A binder to this site on the BrnT family toxin from Rhizobium faces a mixed chemical problem. Nonpolar side chains, which favor burial, lie among charged groups and exposed backbone, which need new partners once water is displaced. The binder here is a nanobody, changed in rounds that each begin from the current lead. All structures and outcomes below are computed predictions, not measurements.

Target sequence: MKIGGFDWDNGNWPKCGKHGLSKSQIESIFDGDVRVLDDSSDRDEEHRYRGIGKDGDDRYTFIVFCLRRKNRLTLLRPVSARYMHAKEVRHLEQQKA

Starting nanobody: DVQLVESGGGLVQAGGSLRLSCAASGFTFSDYDMYWGRQAPGKGREWVSGINDDGSGSAYASSVKGRFTISRDNAKNTLYLQMNNLKPEDTALYYCVKGHQREDPPHQYLILRFYWGQGTQVTVSS

A model of the two together, with the target as the first chain:
């Protein structure tokens, strides 16, 4: 799975920002490591991946995204993003362990 | 180590053109999708344009479509951005960014991360 950017249009913005994150804050989550909880790349373009990362202020962030192919380039399309409590992160890690 | 070194920025009048370059090293350049990001004064960083590994496909943010052209030369490990009809709103620090590839070293989870260069300043005067 190769990813070369972000996909934004009226279908996902401003909806993706409803919890208070800007486009740039959402994109910045991927400046650090984002752990993907659903790692199947064989799903269709409507498959929604869930990820845990941090923003530029080191706050845990939960992101839902899908992949879009545009002109032979795969783009990351954010669907929703919010901050999370450390308890939520621990709970999700226990379910994967 | 991954190194991305951008160049070609400068001061240009509105309506002018610049060509940015990014020299890449520390990874197999031709295996990765690449993109340009930018950060305007007082704003967060944003995606500008991306290009796939062999250069056969590209995409653009709506604000630059029709004015900017991304390209790459895999023999020279170099990414380019041709910027035409520049506007004051294009004033920003421009970054070369290494895309994600799933075939990176194995681990227990899939990890997504993008790597950023140092940036080159573009200033468009009105």
């Amino acid at each position: 799975m190769k990813i070369g950017g972000f996909d934004w249009d009226n279908g996902n913005w401003p909806k993706c920002g409803k919890h208070g994150l800007s486009k740039s804050q959402i994109e910045s989550i991927f400046d650090g490591d984002v752990r993907v909880l659903d790692d199947s790349s064989d799903r269709d373009e409507e498959h929604r991946y869930r990820g845990i990362g941090k923003d530029g202020d080191d706050r845990y962030t939960f992101i839902v995204f899908c992949l879009r192919r545009k002109n032979r380039l795969t783009l990351l399309r954010p669907v929703s993003a919010r901050y999370m409590h450390a308890k939520e992160v621990r709970h999700l890690e226990q379910q994967k362990a | 180590d991954v190194q991305l070194v951008e160049s070609g920025g400068g001061l240009v009048q509105a309506g002018g053109s610049l060509r940015l370059s990014c020299a890449a090293s520390g990874f197999t350049f031709s295996d990765y999708d690449m993109y340009w990001g930018r950060q305007a004064p007082g704003k967060g960083r944003e995606w500008v344009s991306g290009i796939n590994d062999d250069g056969s496909g590209s995409a653009y943010a709506s604000s630059v479509k029709g004015r900017f052209t991304i390209s790459r030369d895999n023999a020279k490990n170099t990414l380019y951005l041709q910027m035409n009809n520049l506007k004051p709103e294009d004033t920003a620090l421009y970054y070369c960014v290494k895309g994600h590839q799933r075939e990176d070293p194995p681990h227990q989870y899939l990890i997504l991360r993008f790597y950023w260069g140092q940036g080159t300043q573009v200033t468009v005067s009105s």

Numbering is sequential along each chain, not by an antibody scheme. At the start, the binder's CDR3 pairs with the backbone of target V34 and V36 and lays L112 and F114 against a nonpolar patch that includes target I3, F6 and F30. CDR2 meets the target loop at N71 and R72, while CDR1 and framework W47 cover the target's N-terminal stretch.

The first round, Q101V + Q108E in CDR3, is expected to enhance affinity and becomes the current lead. Q101 lay against target K2, whereas valine meets target M1, a suitably nonpolar partner. Position 108, formerly without a steady contact, now grazes target L37. Binder R102 gains a salt bridge to target D33, although backbone hydrogen bonds to target M1 and I3 are lost. Neither change can be credited alone.

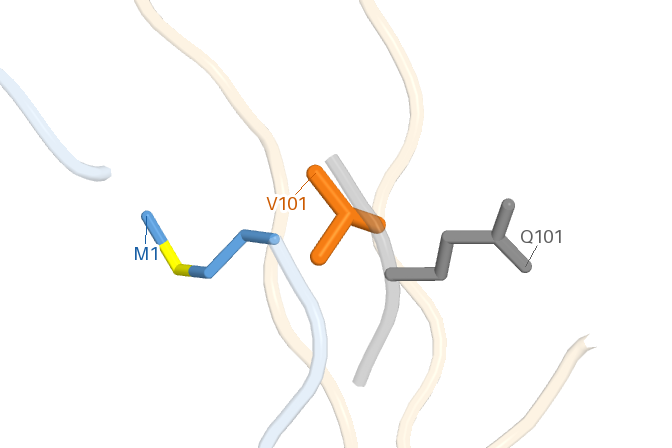
Q101V beside target M1, with the old binder laid onto the new pose, the old side chain gray, the new one orange and target residues blue. These views use one predicted model apiece and draw its polar contacts as dashes; the text goes by what most predictions agree on, which may be fewer bonds.

G99F, in CDR3, leaves predicted binding about the same and is not kept. Glycine had no steady contact, and the ring reaches target M1, K2 and I3. However, binder V101 loses target M1 and binder L112 loses target I3, so the ring may largely replace existing packing.

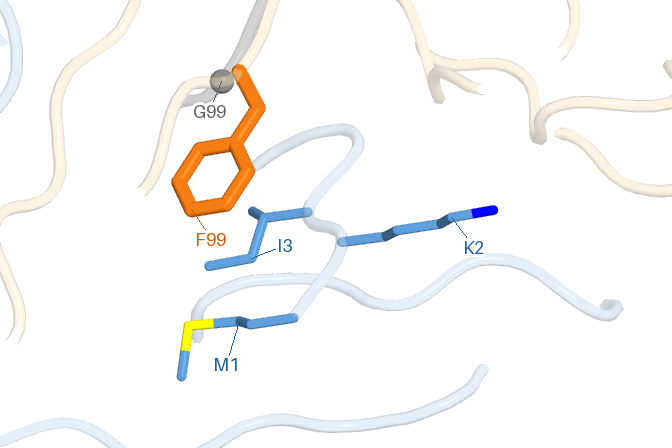
G99F with target M1, K2 and I3.

The CDR2 pair D53Y + G57Y is predicted to diminish binding sharply and is dropped. D53 formed a salt bridge with target K2, and G57 skimmed target N71 and R72. The variant cannot be placed reliably, so lost charge pairing and crowding are only plausible explanations.

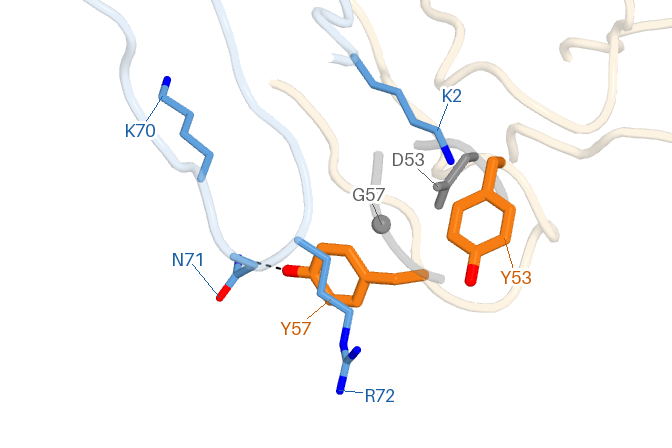
D53Y + G57Y with target K2, K70, N71 and R72.

With F114H in CDR3, expected affinity falls steeply, and the current lead stands. Phenylalanine touched target I3, F6 and F30 and made a backbone hydrogen bond to F30. Histidine retains only the packing against F30, suggesting that a polar ring suits this oily patch poorly.

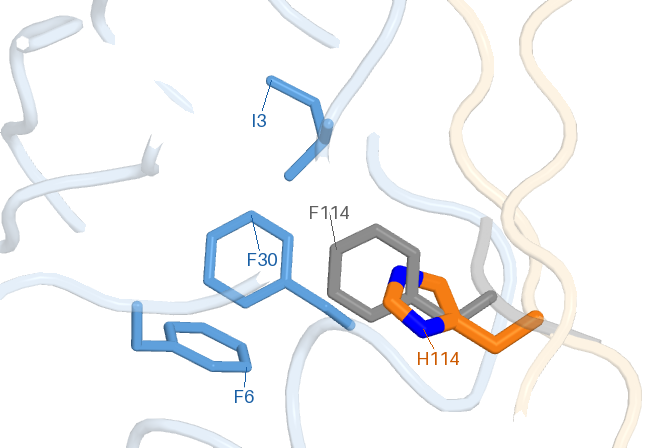
F114H with target I3, F6 and F30.

S58I + R113Y, spanning CDR2 and CDR3, is expected to reduce affinity greatly and is discarded. S58 bonded through its backbone to target N71, while R113 made a salt bridge to target D33 and a hydrogen bond to the backbone of target D31. Tyrosine cannot replace that charge, but without a dependable model of the complex the cause stays uncertain.

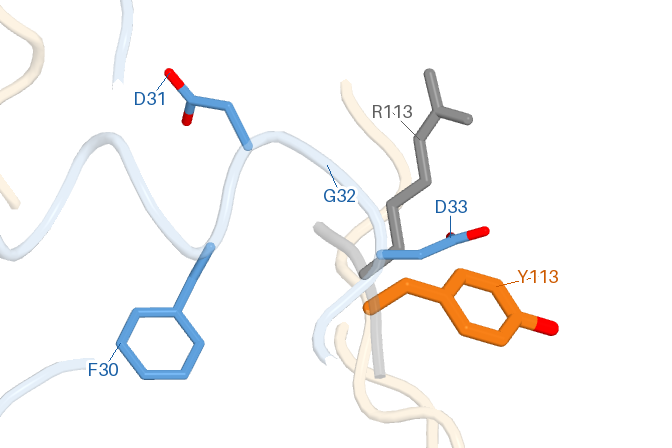
R113Y with target F30, D31, G32 and D33.

F114T is predicted to diminish binding severely, so phenylalanine stays. Where the ring lay across the nonpolar patch, threonine only brushes target F30 and D31, and binder R102 loses its salt bridge. This side chain is probably too short and polar to cover the patch.

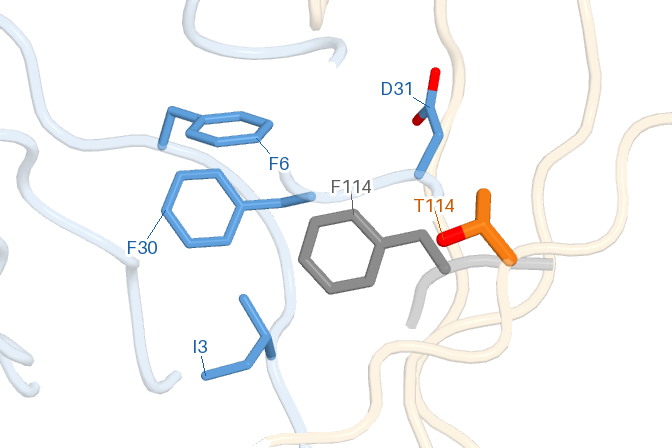
F114T with target I3, F6, F30 and D31.

For I51S + L110Y + R113Y, a large loss of affinity is predicted, and none is kept. Position 51 in CDR2 still grazes target L73, and position 110 in CDR3 keeps its backbone bond to target V36. Y113, however, loses arginine's salt bridge and hydrogen bond, and neighboring F114 loses its backbone bond to target F30. This casts suspicion on R113Y without isolating it.

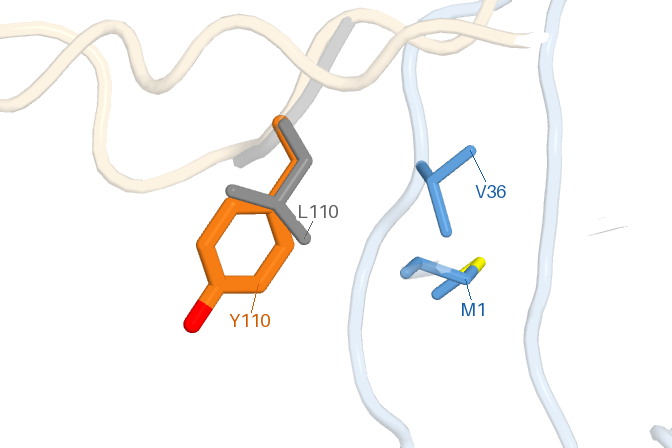
L110Y with target M1 and V36.

D33E + N52F + L110Y, one change in each CDR, is expected to reduce affinity sharply and is set aside. In the current lead, binder D33 rests against target K2 and L73, while N52 and L110 bond to the backbone of target R72 and V36, respectively. Phenylalanine lacks asparagine's hydrogen-bonding amide, which may matter, but the new arrangement is too uncertain to interpret.

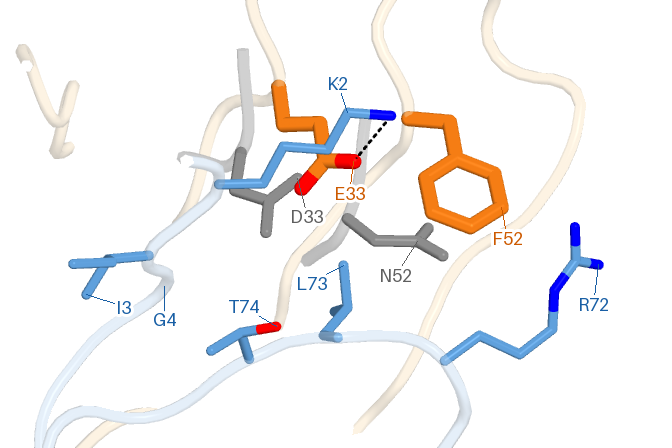
Binder D33E + N52F with target K2, I3, G4, R72, L73 and T74.

L112I, in CDR3, is predicted to boost binding and is carried forward. Like leucine, isoleucine touches target I3 and F30 and pairs with the backbone of target V34, but it also reaches target V36 and F65, which leucine had ceased to contact. Moving the branch point seems to improve the fit without adding bulk.

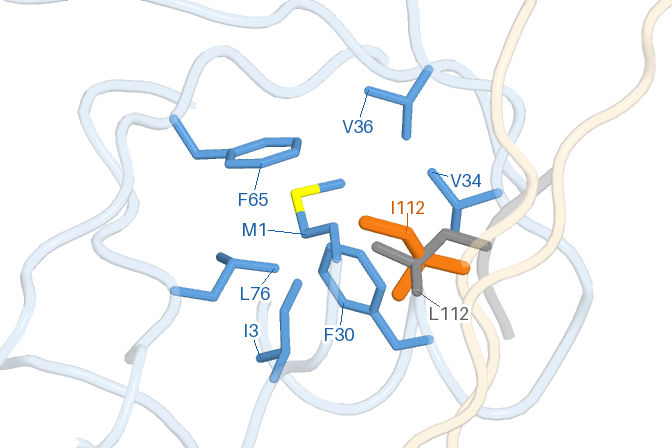
L112I with target M1, I3, F30, V34, V36, F65 and L76.

F114L is expected to reduce affinity and is not adopted. Leucine preserves the contacts with target F6 and F30 and the backbone bond, but gives up target I3. Its nonpolar character may explain why the penalty is milder than for histidine or threonine.

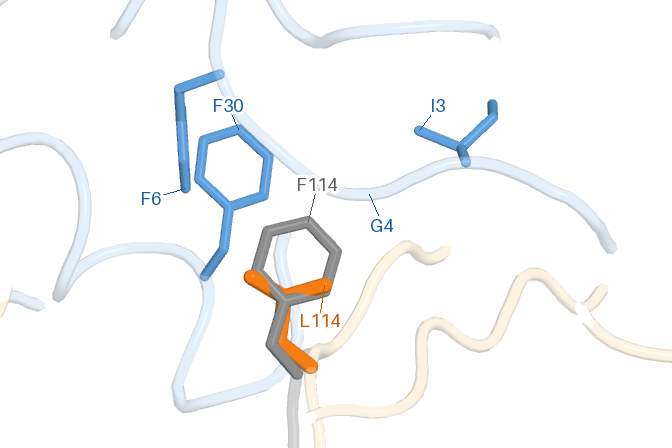
F114L with target I3, G4, F6 and F30.

Predicted binding diminishes greatly with G57L, so glycine remains. Leucine presses against target R72, which glycine only skimmed, while binder W47 loses its hold on target G4 and G5 and binder Y35 shifts its contacts. Bulk here may push the surrounding interface out of register.

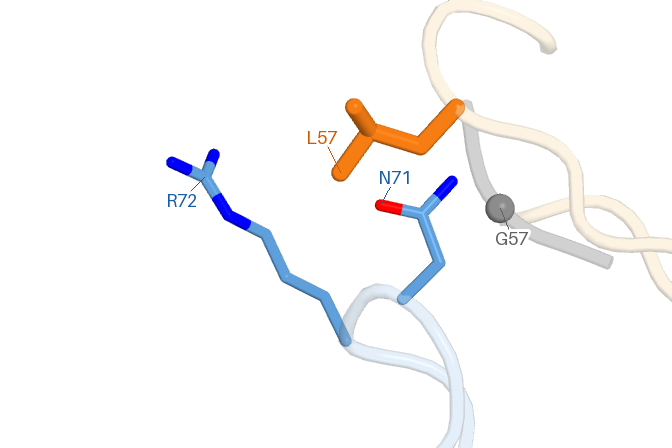
G57L with target N71 and R72.

S56I, in CDR2, makes little difference to expected affinity, and the current lead is unchanged. Serine and isoleucine both lie against target R72, so the extra carbons appear to find no new partner.

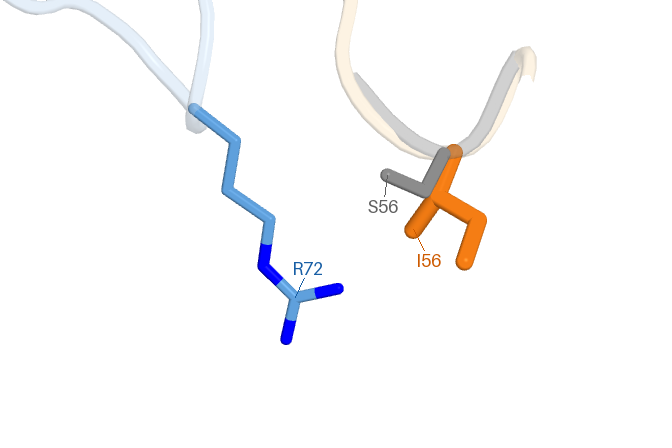
S56I with target R72.

The binder's CDR1 change D33N is predicted to be roughly neutral and is not retained. Asparagine keeps aspartate's contacts with target K2 and I3 but loses target L73. The negative charge seems dispensable despite the nearby lysine.

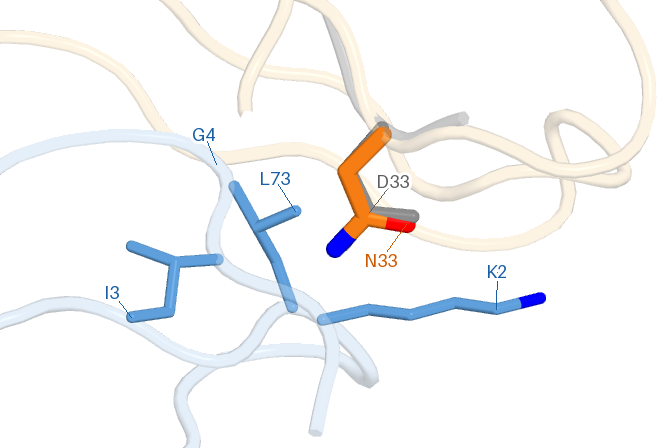
Binder D33N with target K2, I3, G4 and L73.

Y35T + I51L + I111Y, spread over the three CDRs, is predicted to diminish binding and is dropped. T35 gains a hydrogen bond to the backbone of target G4 but loses tyrosine's contact with target G5, and binder W47 lets go of both glycines. Position 51 still skims target L73, and position 111 still meets target D33 and R35. The disturbance hints at Y35T, though the changes are not separated.

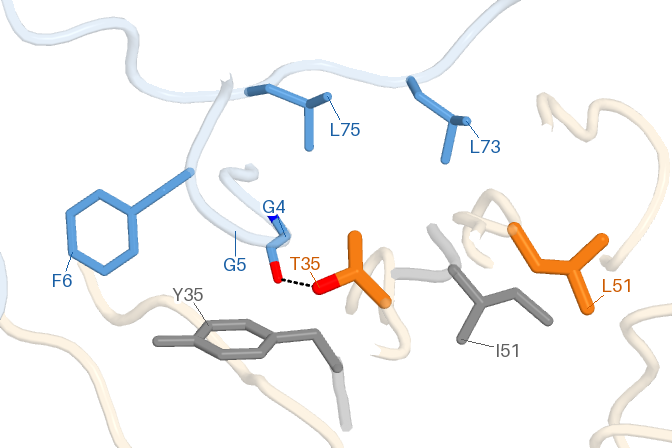
Y35T + I51L with target G4, G5, F6, L73 and L75.

Expected affinity holds about level with D33Y + L110I, and neither is kept. Tyrosine adds target G4 and T74 to aspartate's contacts, and isoleucine adds packing against target V36 while preserving the backbone bond. Binder D53 and V101 lose packing against target K2 and I3, respectively, perhaps offsetting the gains.

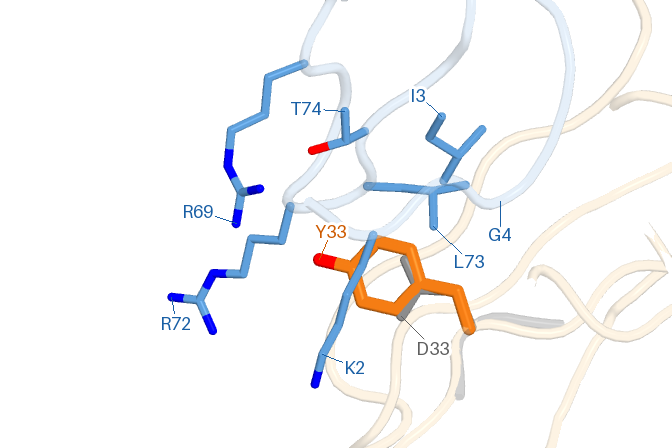
Binder D33Y with target K2, I3, G4, R69, R72, L73 and T74.

D33F + G99F + F114L is expected to enhance affinity and becomes the current lead. F33 keeps target K2, I3 and L73 and adds G4 and T74. Where glycine merely grazed target I3, F99 contacts target I3, G5, F6, F30 and L76. L114 gives up target I3 but holds F6, F30 and the backbone bond.

Alone, G99F was neutral in an earlier lead and F114L was unfavorable. The smaller leucine may open room for F99 to enter the nonpolar patch, although the share due to D33F cannot be separated.

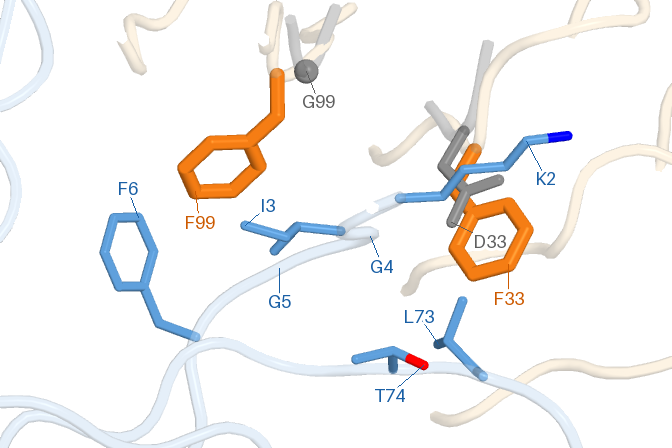
Binder D33F + G99F with target K2, I3, G4, G5, F6, L73 and T74.

Y109W, in CDR3, leaves predicted binding essentially unchanged, so tyrosine stays. Both rings rest against target R35 and L37, and the larger one apparently adds nothing useful.

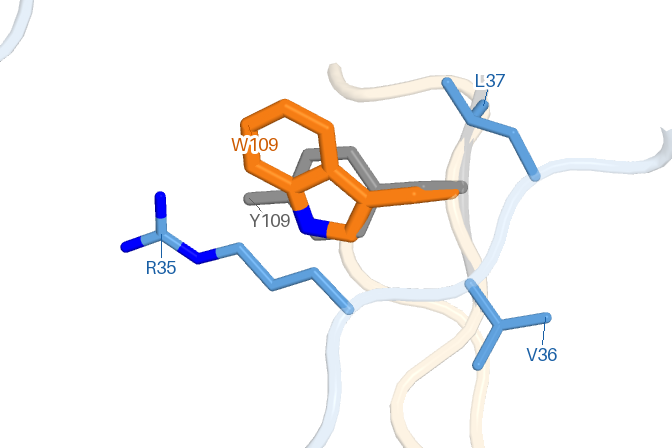
Y109W with target R35, V36 and L37.

The best design overall carries D33F + G99F + Q101V + Q108E + L112I + F114L. It is predicted to bind far better than the starting nanobody, with a confidently modelled interface.

Final nanobody: DVQLVESGGGLVQAGGSLRLSCAASGFTFSDYFMYWGRQAPGKGREWVSGINDDGSGSAYASSVKGRFTISRDNAKNTLYLQMNNLKPEDTALYYCVKFHVREDPPHEYLIIRLYWGQGTQVTVSS

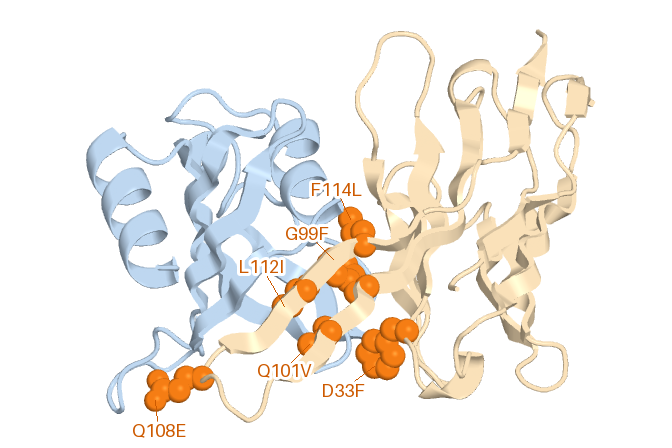
The whole final complex, with the target pale blue, the binder pale orange and side chains that differ from the start as orange spheres.

The predictions favor a binder that covers target I3, F6 and F30 with well-fitted nonpolar side chains. That means isoleucine at 112, with either phenylalanine at 114 or, better, leucine there alongside phenylalanines at 99 and 33. Backbone hydrogen bonds from binder positions 110, 112 and 114 align CDR3 along the target. Around this core, the favored design keeps salt bridges from binder R102 and R113 to target D33, binder R45 to target D31, and binder D53 to target K2. It also keeps aromatic Y35 and W47 over target G4 and G5, and the amide of binder N52 at the backbone of target R72.

The predictions argue against polar side chains at binder position 114 and bulk at 57 and, less certainly, against replacing R113, D53, N52 or Y35. Binder positions 56 and 109 tolerate the larger residues tried, without predicted benefit. Added bulk fares best here when it comes with a nearby change that appears to make room for it.